Student: The target is the bacterial diversity-generating retroelement protein Avd.

Target sequence: MVELSRMEVRADDVIQYGYIAVKQFPKSEKFVLATRITDTMWELAALISSAIDAQYNSDKIKLMKEADRELRKLRIMVRNSMKLGFLPFKKYEHWSKLNDELGRMIGAWMRQISNRKG

Starting nanobody, numbered sequentially: QVQLQESGGGLVQAGGSLRLSCAASGSISLAFQMGWYRQAPGKQRELVAVIVRERIYYADSVKGRFTISRDNAKNTVYLQMDSLRPEDTAVYYCNAFIYGGFPSKYWGQGTQVTVSS

Predicted complex (target, then binder):
Amino acid sequence: MVELSRMEVRADDVIQYGYIAVKQFPKSEKFVLATRITDTMWELAALISSAIDAQYNSDKIKLMKEADRELRKLRIMVRNSMKLGFLPFKKYEHWSKLNDELGRMIGAWMRQISNRKG
Amino acid sequence: QVQLQESGGGLVQAGGSLRLSCAASGSISLAFQMGWYRQAPGKQRELVAVIVRERIYYADSVKGRFTISRDNAKNTVYLQMDSLRPEDTAVYYCNAFIYGGFPSKYWGQGTQVTVSS
């Protein structure tokens, strides 16, 4: 419960910073890449929320695997935003740190749920 | 502010069918995700089905028997429940995740589904 609450907060941090970051994108990209990034961030948050609300570990793991997949897509888009010159390195670095923290939380939670000590 | 209203619950014989509806109203112009959960007496709330964008997820206990769908024009999500069993008896709750909303998560009041043997 407490760890899941922190995961929701971390997802919020990713989204809030993501909105700051995409404001700097060229106008041509605001309806293409920026939209795809924001959609991905919200899908990530929705999957985390659904996993928290599920009772059974099998459902939680299934939804968190999808959340992890969305986070990997986000990392790709964030890195390429920097490489294409849409995002300054300092903002890329901070956003990447937030994404990495969330990724570690997702991974740790899935390991806790999946591990059975026999 | 978003309001969710479930309908379509009731009493049905085992093997029968019901269709639940959940209409979202209020400040719903934002994109949102919707799902169904249920809570039987003395049990914790459990996932039934959820739509996240184009992805659909079902609990293993209902896969193949329940179908979730959505009508974006009506801001409504549906749960078609076929081959109902007594263990499906529960209060069924609609929920929504509202992109950019605060709070971002909303729950309906629930609708009772009772499956008699």

Tutor: All structures and outcomes here come from predictions of the interface, and no affinity has been measured.

Student: What does Tyr99Arg do in the binder's CDR3?

Tutor: Predicted affinity is about the same, so the starting sequence remains the working design. Tyr99 rests against the target's Trp42. Arginine keeps that contact and adds a hydrogen bond to Tyr19 and a salt bridge to Asp39 on the target. The chemistry looks suitable, but the extra contacts bring no clear gain here.

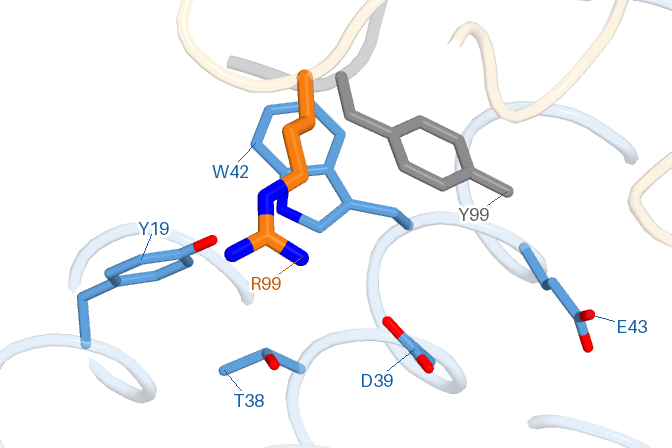
Tyr99Arg is shown with the old side chain in gray, the new one in orange, and target residues, including Tyr19, Asp39 and Trp42, in blue. These views use one predicted model apiece and draw its polar contacts as dashes; the text follows the consensus of the predictions, so the two can differ.

Student: What about Gly100Gln, next door?

Tutor: The prediction hardly moves, and glycine stays. Gly100 only grazes the target's Trp42, and glutamine finds no lasting partner. Farther along the loop, the binder's Pro103, Ser104 and Lys105 pick up contacts with the target's Asp12, Met1 and Val2, respectively, without a net benefit.

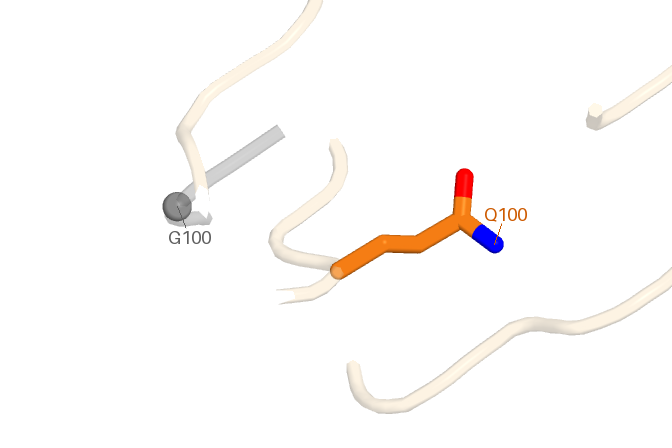
Gly100Gln is shown with the old binder laid onto the new pose and no target residue near enough to draw.

Student: And Tyr57Phe, in CDR2?

Tutor: This variant is predicted to bind more tightly, and it becomes the working design. Tyr57 lies against the target's Lys62, Leu63 and Glu66, with a hydrogen bond to Glu66. Phenylalanine, lacking the hydroxyl, gives up that bond and sits against the target's Leu47, Leu63 and Glu66. A nonpolar ring reaching both leucines seems to be worth more than the hydrogen bond.

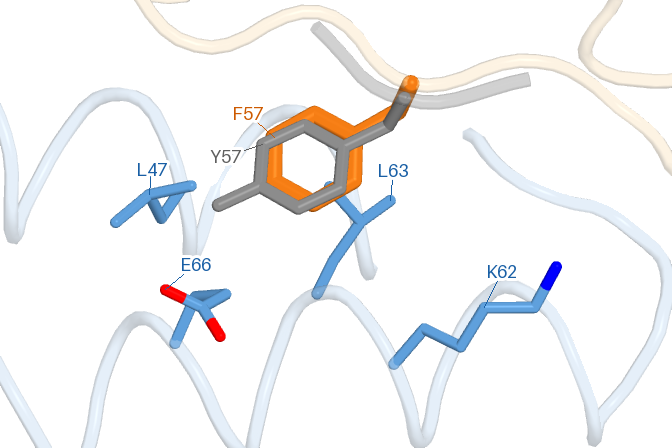
Tyr57Phe is shown with the target's Leu47, Lys62, Leu63 and Glu66.

Student: What happens to Tyr99Arg with Phe57 in place?

Tutor: It comes out ahead in the prediction, so Arg99 joins Phe57 in the working design. Tyrosine here touches the target's Tyr19 and Trp42. Arginine again lies along Trp42, hydrogen-bonds to Tyr19 and pairs with the negative charge of Asp39. Elsewhere, the binder's Gln33 gains a hydrogen bond to the target's Ser50, while the binder's Gln44 and Arg53 lose some close contact.

Since arginine has the same partners as in the earlier variant, its own contacts don't explain the different result. An edit's value can depend on the sequence around it.

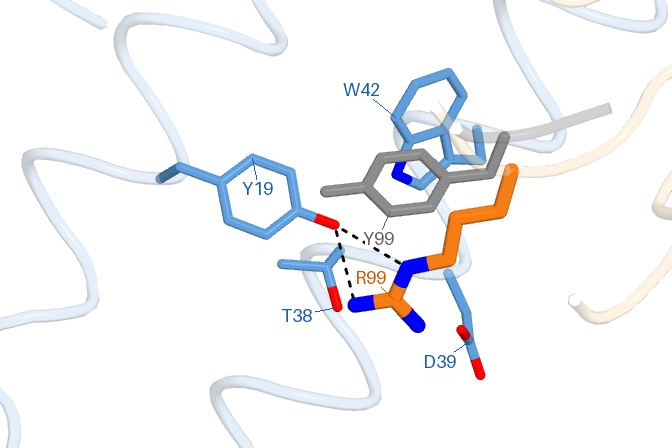
Tyr99Arg is shown with the target's Tyr19, Thr38, Asp39 and Trp42.

Student: How does Gln33Ile fare in CDR1?

Tutor: Predicted affinity is far lower, and Gln33 is kept. Isoleucine touches the target's Ala46 but has no polar group to replace glutamine's hydrogen bond to Ser50. Losing that partner for the serine hydroxyl may be part of the cost, as may fitting a branched side chain where a flexible one sits.

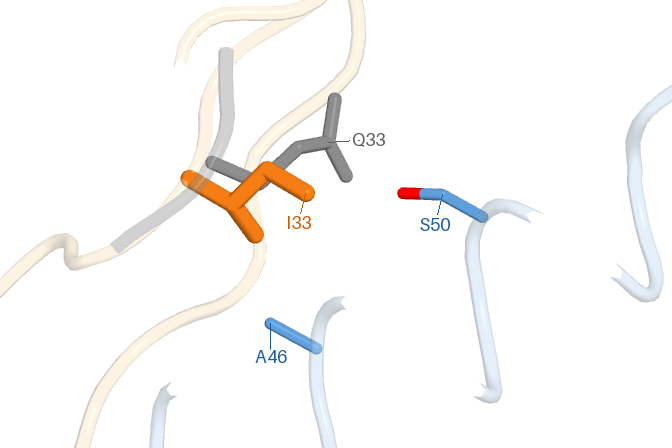
Gln33Ile is shown with the target's Ala46 and Ser50.

Student: And its neighbor, with Phe32Asn?

Tutor: The variant is predicted to bind more weakly, so the edit is dropped. Phe32 spreads across the target's Asp39, Trp42 and Glu43, whereas asparagine reaches only Trp42. A small polar amide probably covers this stretch of helix poorly, even with acidic residues nearby.

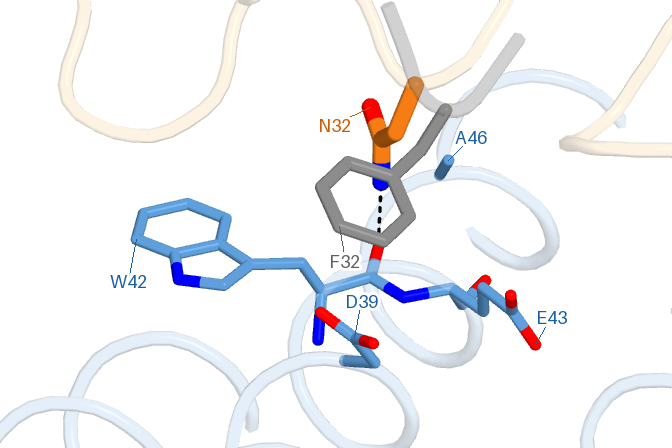
Phe32Asn is shown with the target's Asp39, Trp42, Glu43 and Ala46.

Student: Back in CDR3, what does Phe102Leu do?

Tutor: It comes out about level in the prediction, and the working design is unchanged. Phe102 touches Leu4 near the target's N-terminus, while leucine makes no consistent contact. That hydrophobic contact apparently contributes little.

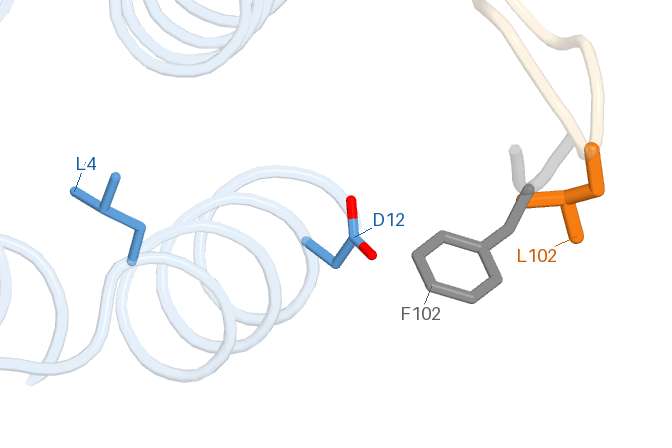
Phe102Leu is shown with the target's Leu4 and Asp12.

Student: What about Gly100Phe?

Tutor: Predicted affinity is essentially unchanged, so Gly100 remains. Where glycine just brushes the target's Trp42, the new ring lies against both Tyr19 and Trp42. Aromatic contacts can be favorable, yet these give no advantage. With glutamine also neutral, the position looks tolerant of quite different side chains.

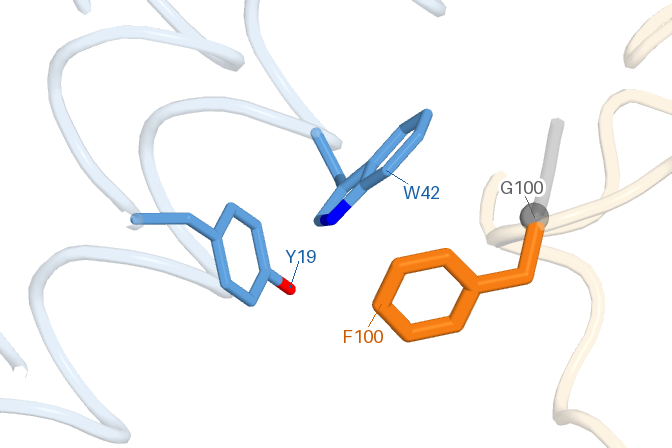
Gly100Phe is shown with the target's Tyr19 and Trp42.

Student: And Phe97Ala, earlier in that loop?

Tutor: It falls far behind in the prediction and is discarded. Phe97 covers the target's Trp42, Ala45, Ala46 and Ser49, and alanine holds on to none of them. The small side chains on this helix face plausibly leave room for a large ring beside the tryptophan. The binder's Phe32 and Val52 move into contact with Ala46, but lose other partners and do not compensate.

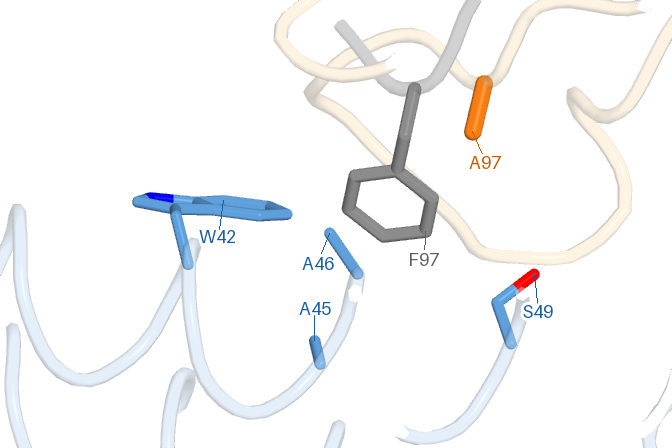
Phe97Ala is shown with the target's Trp42, Ala45, Ala46 and Ser49.

Student: What follows from Lys105Val, toward the end of CDR3?

Tutor: Binding is predicted to be much weaker, so lysine stays. Lys105 hydrogen-bonds to the side chain and backbone of the target's Ser49 and forms a salt bridge with Asp53. Valine, short and uncharged, only skims Ser49, and the bond from the binder's Gln33 to the target's Ser50 also disappears. This site seems to need lysine's reach and charged tip.

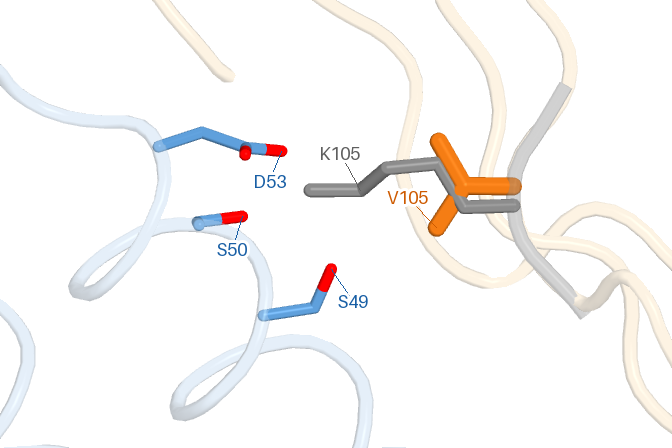
Lys105Val is shown with the target's Ser49, Ser50 and Asp53.

Student: How about Val52Tyr in CDR2?

Tutor: Predicted affinity drops sharply, and Val52 is retained. Valine touches the target's Leu47, and tyrosine touches both that leucine and Glu43. However, the binder's Arg55 loses its salt bridge to Glu43, and Phe57 loses its contact with the target's Leu47. The likely problem is crowding: the larger ring gains a contact at its neighbors' expense.

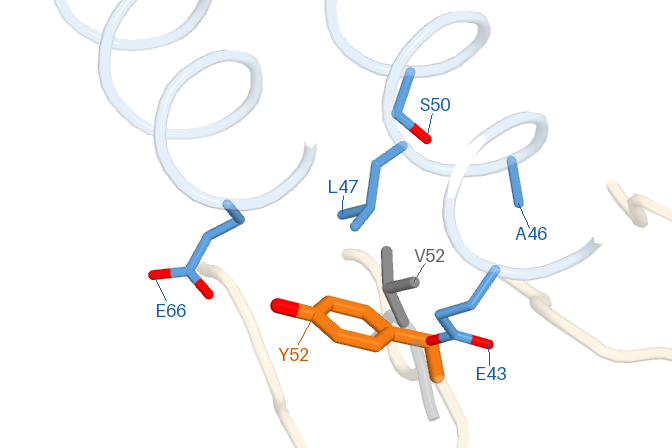
Val52Tyr is shown with the target's Glu43, Ala46, Leu47, Ser50 and Glu66.

Student: Returning to binder position 57, what does Phe57Leu do?

Tutor: It is predicted to bind more weakly than the working design, which keeps phenylalanine. Leucine sits against the target's Lys62 and Leu63, missing the ring's contacts with Leu47 and Glu66. The bond between the binder's Gln33 and the target's Ser50 is lost too. Being nonpolar is apparently not enough here, and the side chain also needs the right span.

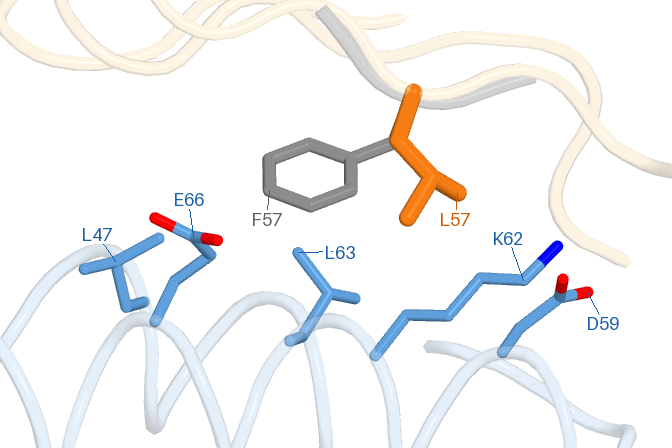
Phe57Leu is shown with the target's Leu47, Asp59, Lys62, Leu63 and Glu66.

Student: And Asn95Ala, at the base of CDR3?

Tutor: That variant comes out far behind in the prediction and is not kept. Asn95 has only a glancing contact with the target's Asp53, and alanine has none that persists. So small a change in contacts doesn't explain so large a loss. Asparagine might help support the loop's shape, but that is conjecture.

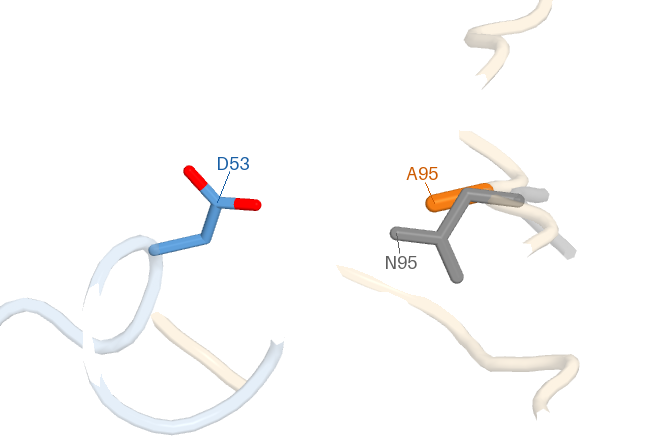
Asn95Ala is shown with the target's Asp53.

Student: What about Phe57Trp?

Tutor: Its predicted affinity is much lower, so Phe57 stays. Tryptophan lies against the target's Asp59, Lys62 and Leu63 instead of Leu47, Leu63 and Glu66. The binder's Arg55 also loses its salt bridge to the target's Glu43. The double ring may be too bulky to sit where phenylalanine does. Tyrosine, leucine and tryptophan all miss the target's Leu47, which suggests that reaching it matters.

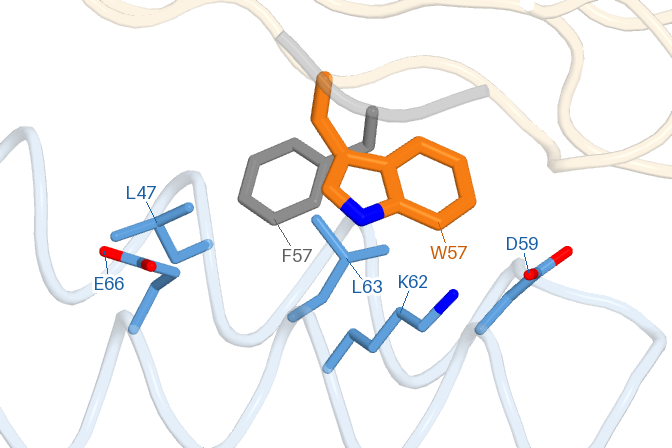
Phe57Trp is shown with the target's Leu47, Asp59, Lys62, Leu63 and Glu66.

Student: In CDR1 again, how does Phe32Leu fare?

Tutor: The prediction puts it ahead, and Leu32 enters the working design. Leucine keeps the ring's contacts with the target's Trp42 and Glu43 and trades Asp39 for Ala46. In the binder's framework, Gln44 and Leu47 also regain contact with the target's Gln55 and Asp59. Taken with the asparagine result, this suggests the position prefers a nonpolar side chain, with leucine fitting better between Trp42 and Ala46.

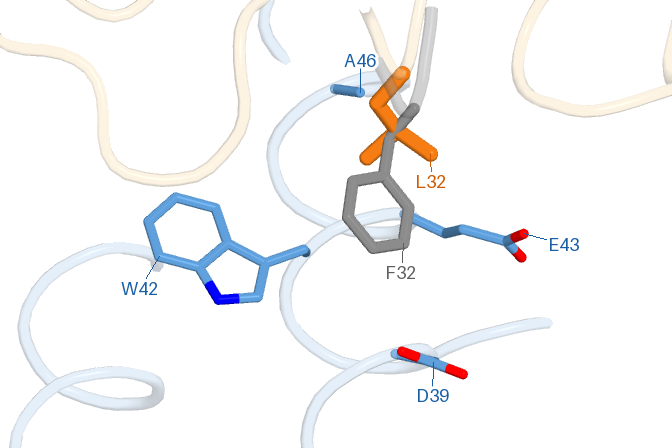
Phe32Leu is shown with the target's Asp39, Trp42, Glu43 and Ala46.

Student: What does Arg55Pro do in CDR2?

Tutor: It is predicted to bind far more weakly, so arginine is kept. Arg55 forms salt bridges with the target's Glu43, Glu66 and Glu70, although the positive Arg69 and Lys73 are also close. Proline has no lasting target contact, and the binder's Leu32 and Val52 lose hydrophobic contacts. Attraction to the glutamates probably outweighs the nearby repulsion, though proline's rigid backbone could also distort the loop.

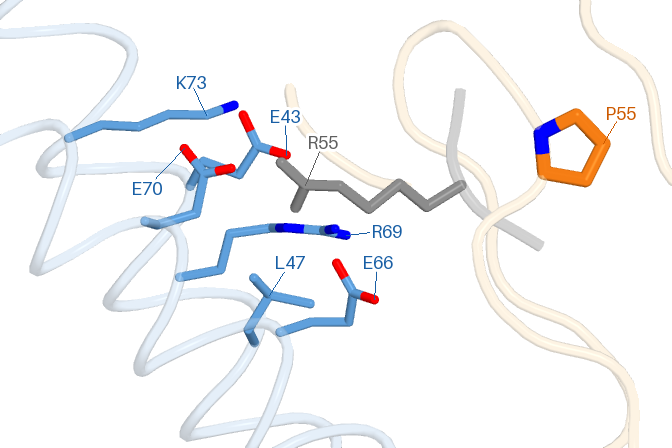
Arg55Pro is shown with the target's Glu43, Leu47, Glu66, Arg69, Glu70 and Lys73.

Student: And Phe97Ser, in CDR3?

Tutor: Predicted affinity is far lower, and Phe97 stays. The modelled placement of this variant is too uncertain to say what serine touches. As with alanine, the likely cost is removing the ring that covers the target's Trp42, Ala45, Ala46 and Ser49.

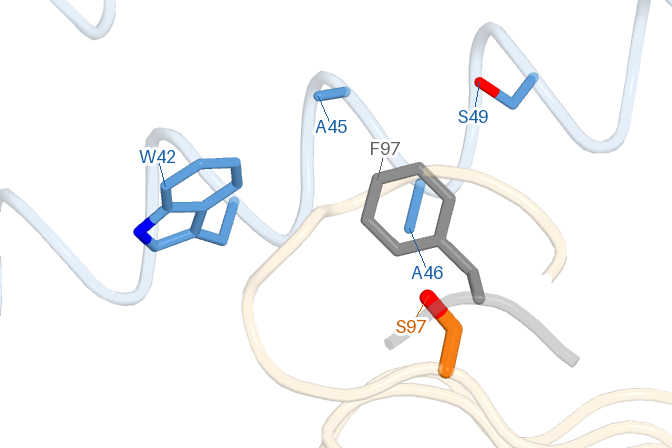
Phe97Ser is shown with the target's Trp42, Ala45, Ala46 and Ser49.

Student: Which design is best overall?

Tutor: The one carrying Tyr57Phe, Tyr99Arg and Phe32Leu. It is predicted to bind far more tightly than the starting nanobody, and its interface is modelled with confidence.

Final sequence: QVQLQESGGGLVQAGGSLRLSCAASGSISLALQMGWYRQAPGKQRELVAVIVRERIFYADSVKGRFTISRDNAKNTVYLQMDSLRPEDTAVYYCNAFIRGGFPSKYWGQGTQVTVSS

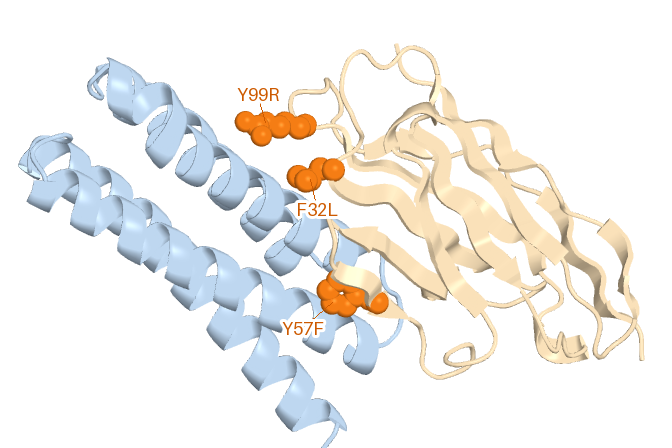
The whole final complex is shown with the target in pale blue, the binder in pale orange, and side chains that differ from the start as orange spheres.

Student: What does this target want from a binder?

Tutor: The predictions favor well-fitted nonpolar side chains against its helices. On the binder, that means a large ring at 97 over the target's Trp42 and Ala46, leucine at 32 beside them, compact valine at 52 against the target's Leu47, and phenylalanine at 57 spanning that leucine and Leu63.

Around these, they favor long, positive side chains facing the target's acids: Arg55 at the glutamate cluster, Lys105 at Asp53 and, with Phe57 present, Arg99 at Asp39. The binder's Gln33 and Asn95 are worth keeping too, and in the final model they hydrogen-bond to the target's Ser50 and Asp53. The binder's Arg53, Asp60 and other framework residues also make contacts, but no variant tests their importance.

The predictions argue against shrinking position 97, adding bulk at 52 or 57, putting a small polar residue at 32, or removing the polar and charged groups at 33, 55, 95 and 105. Binder positions 100 and 102 tolerate the edits tried, with no predicted gain.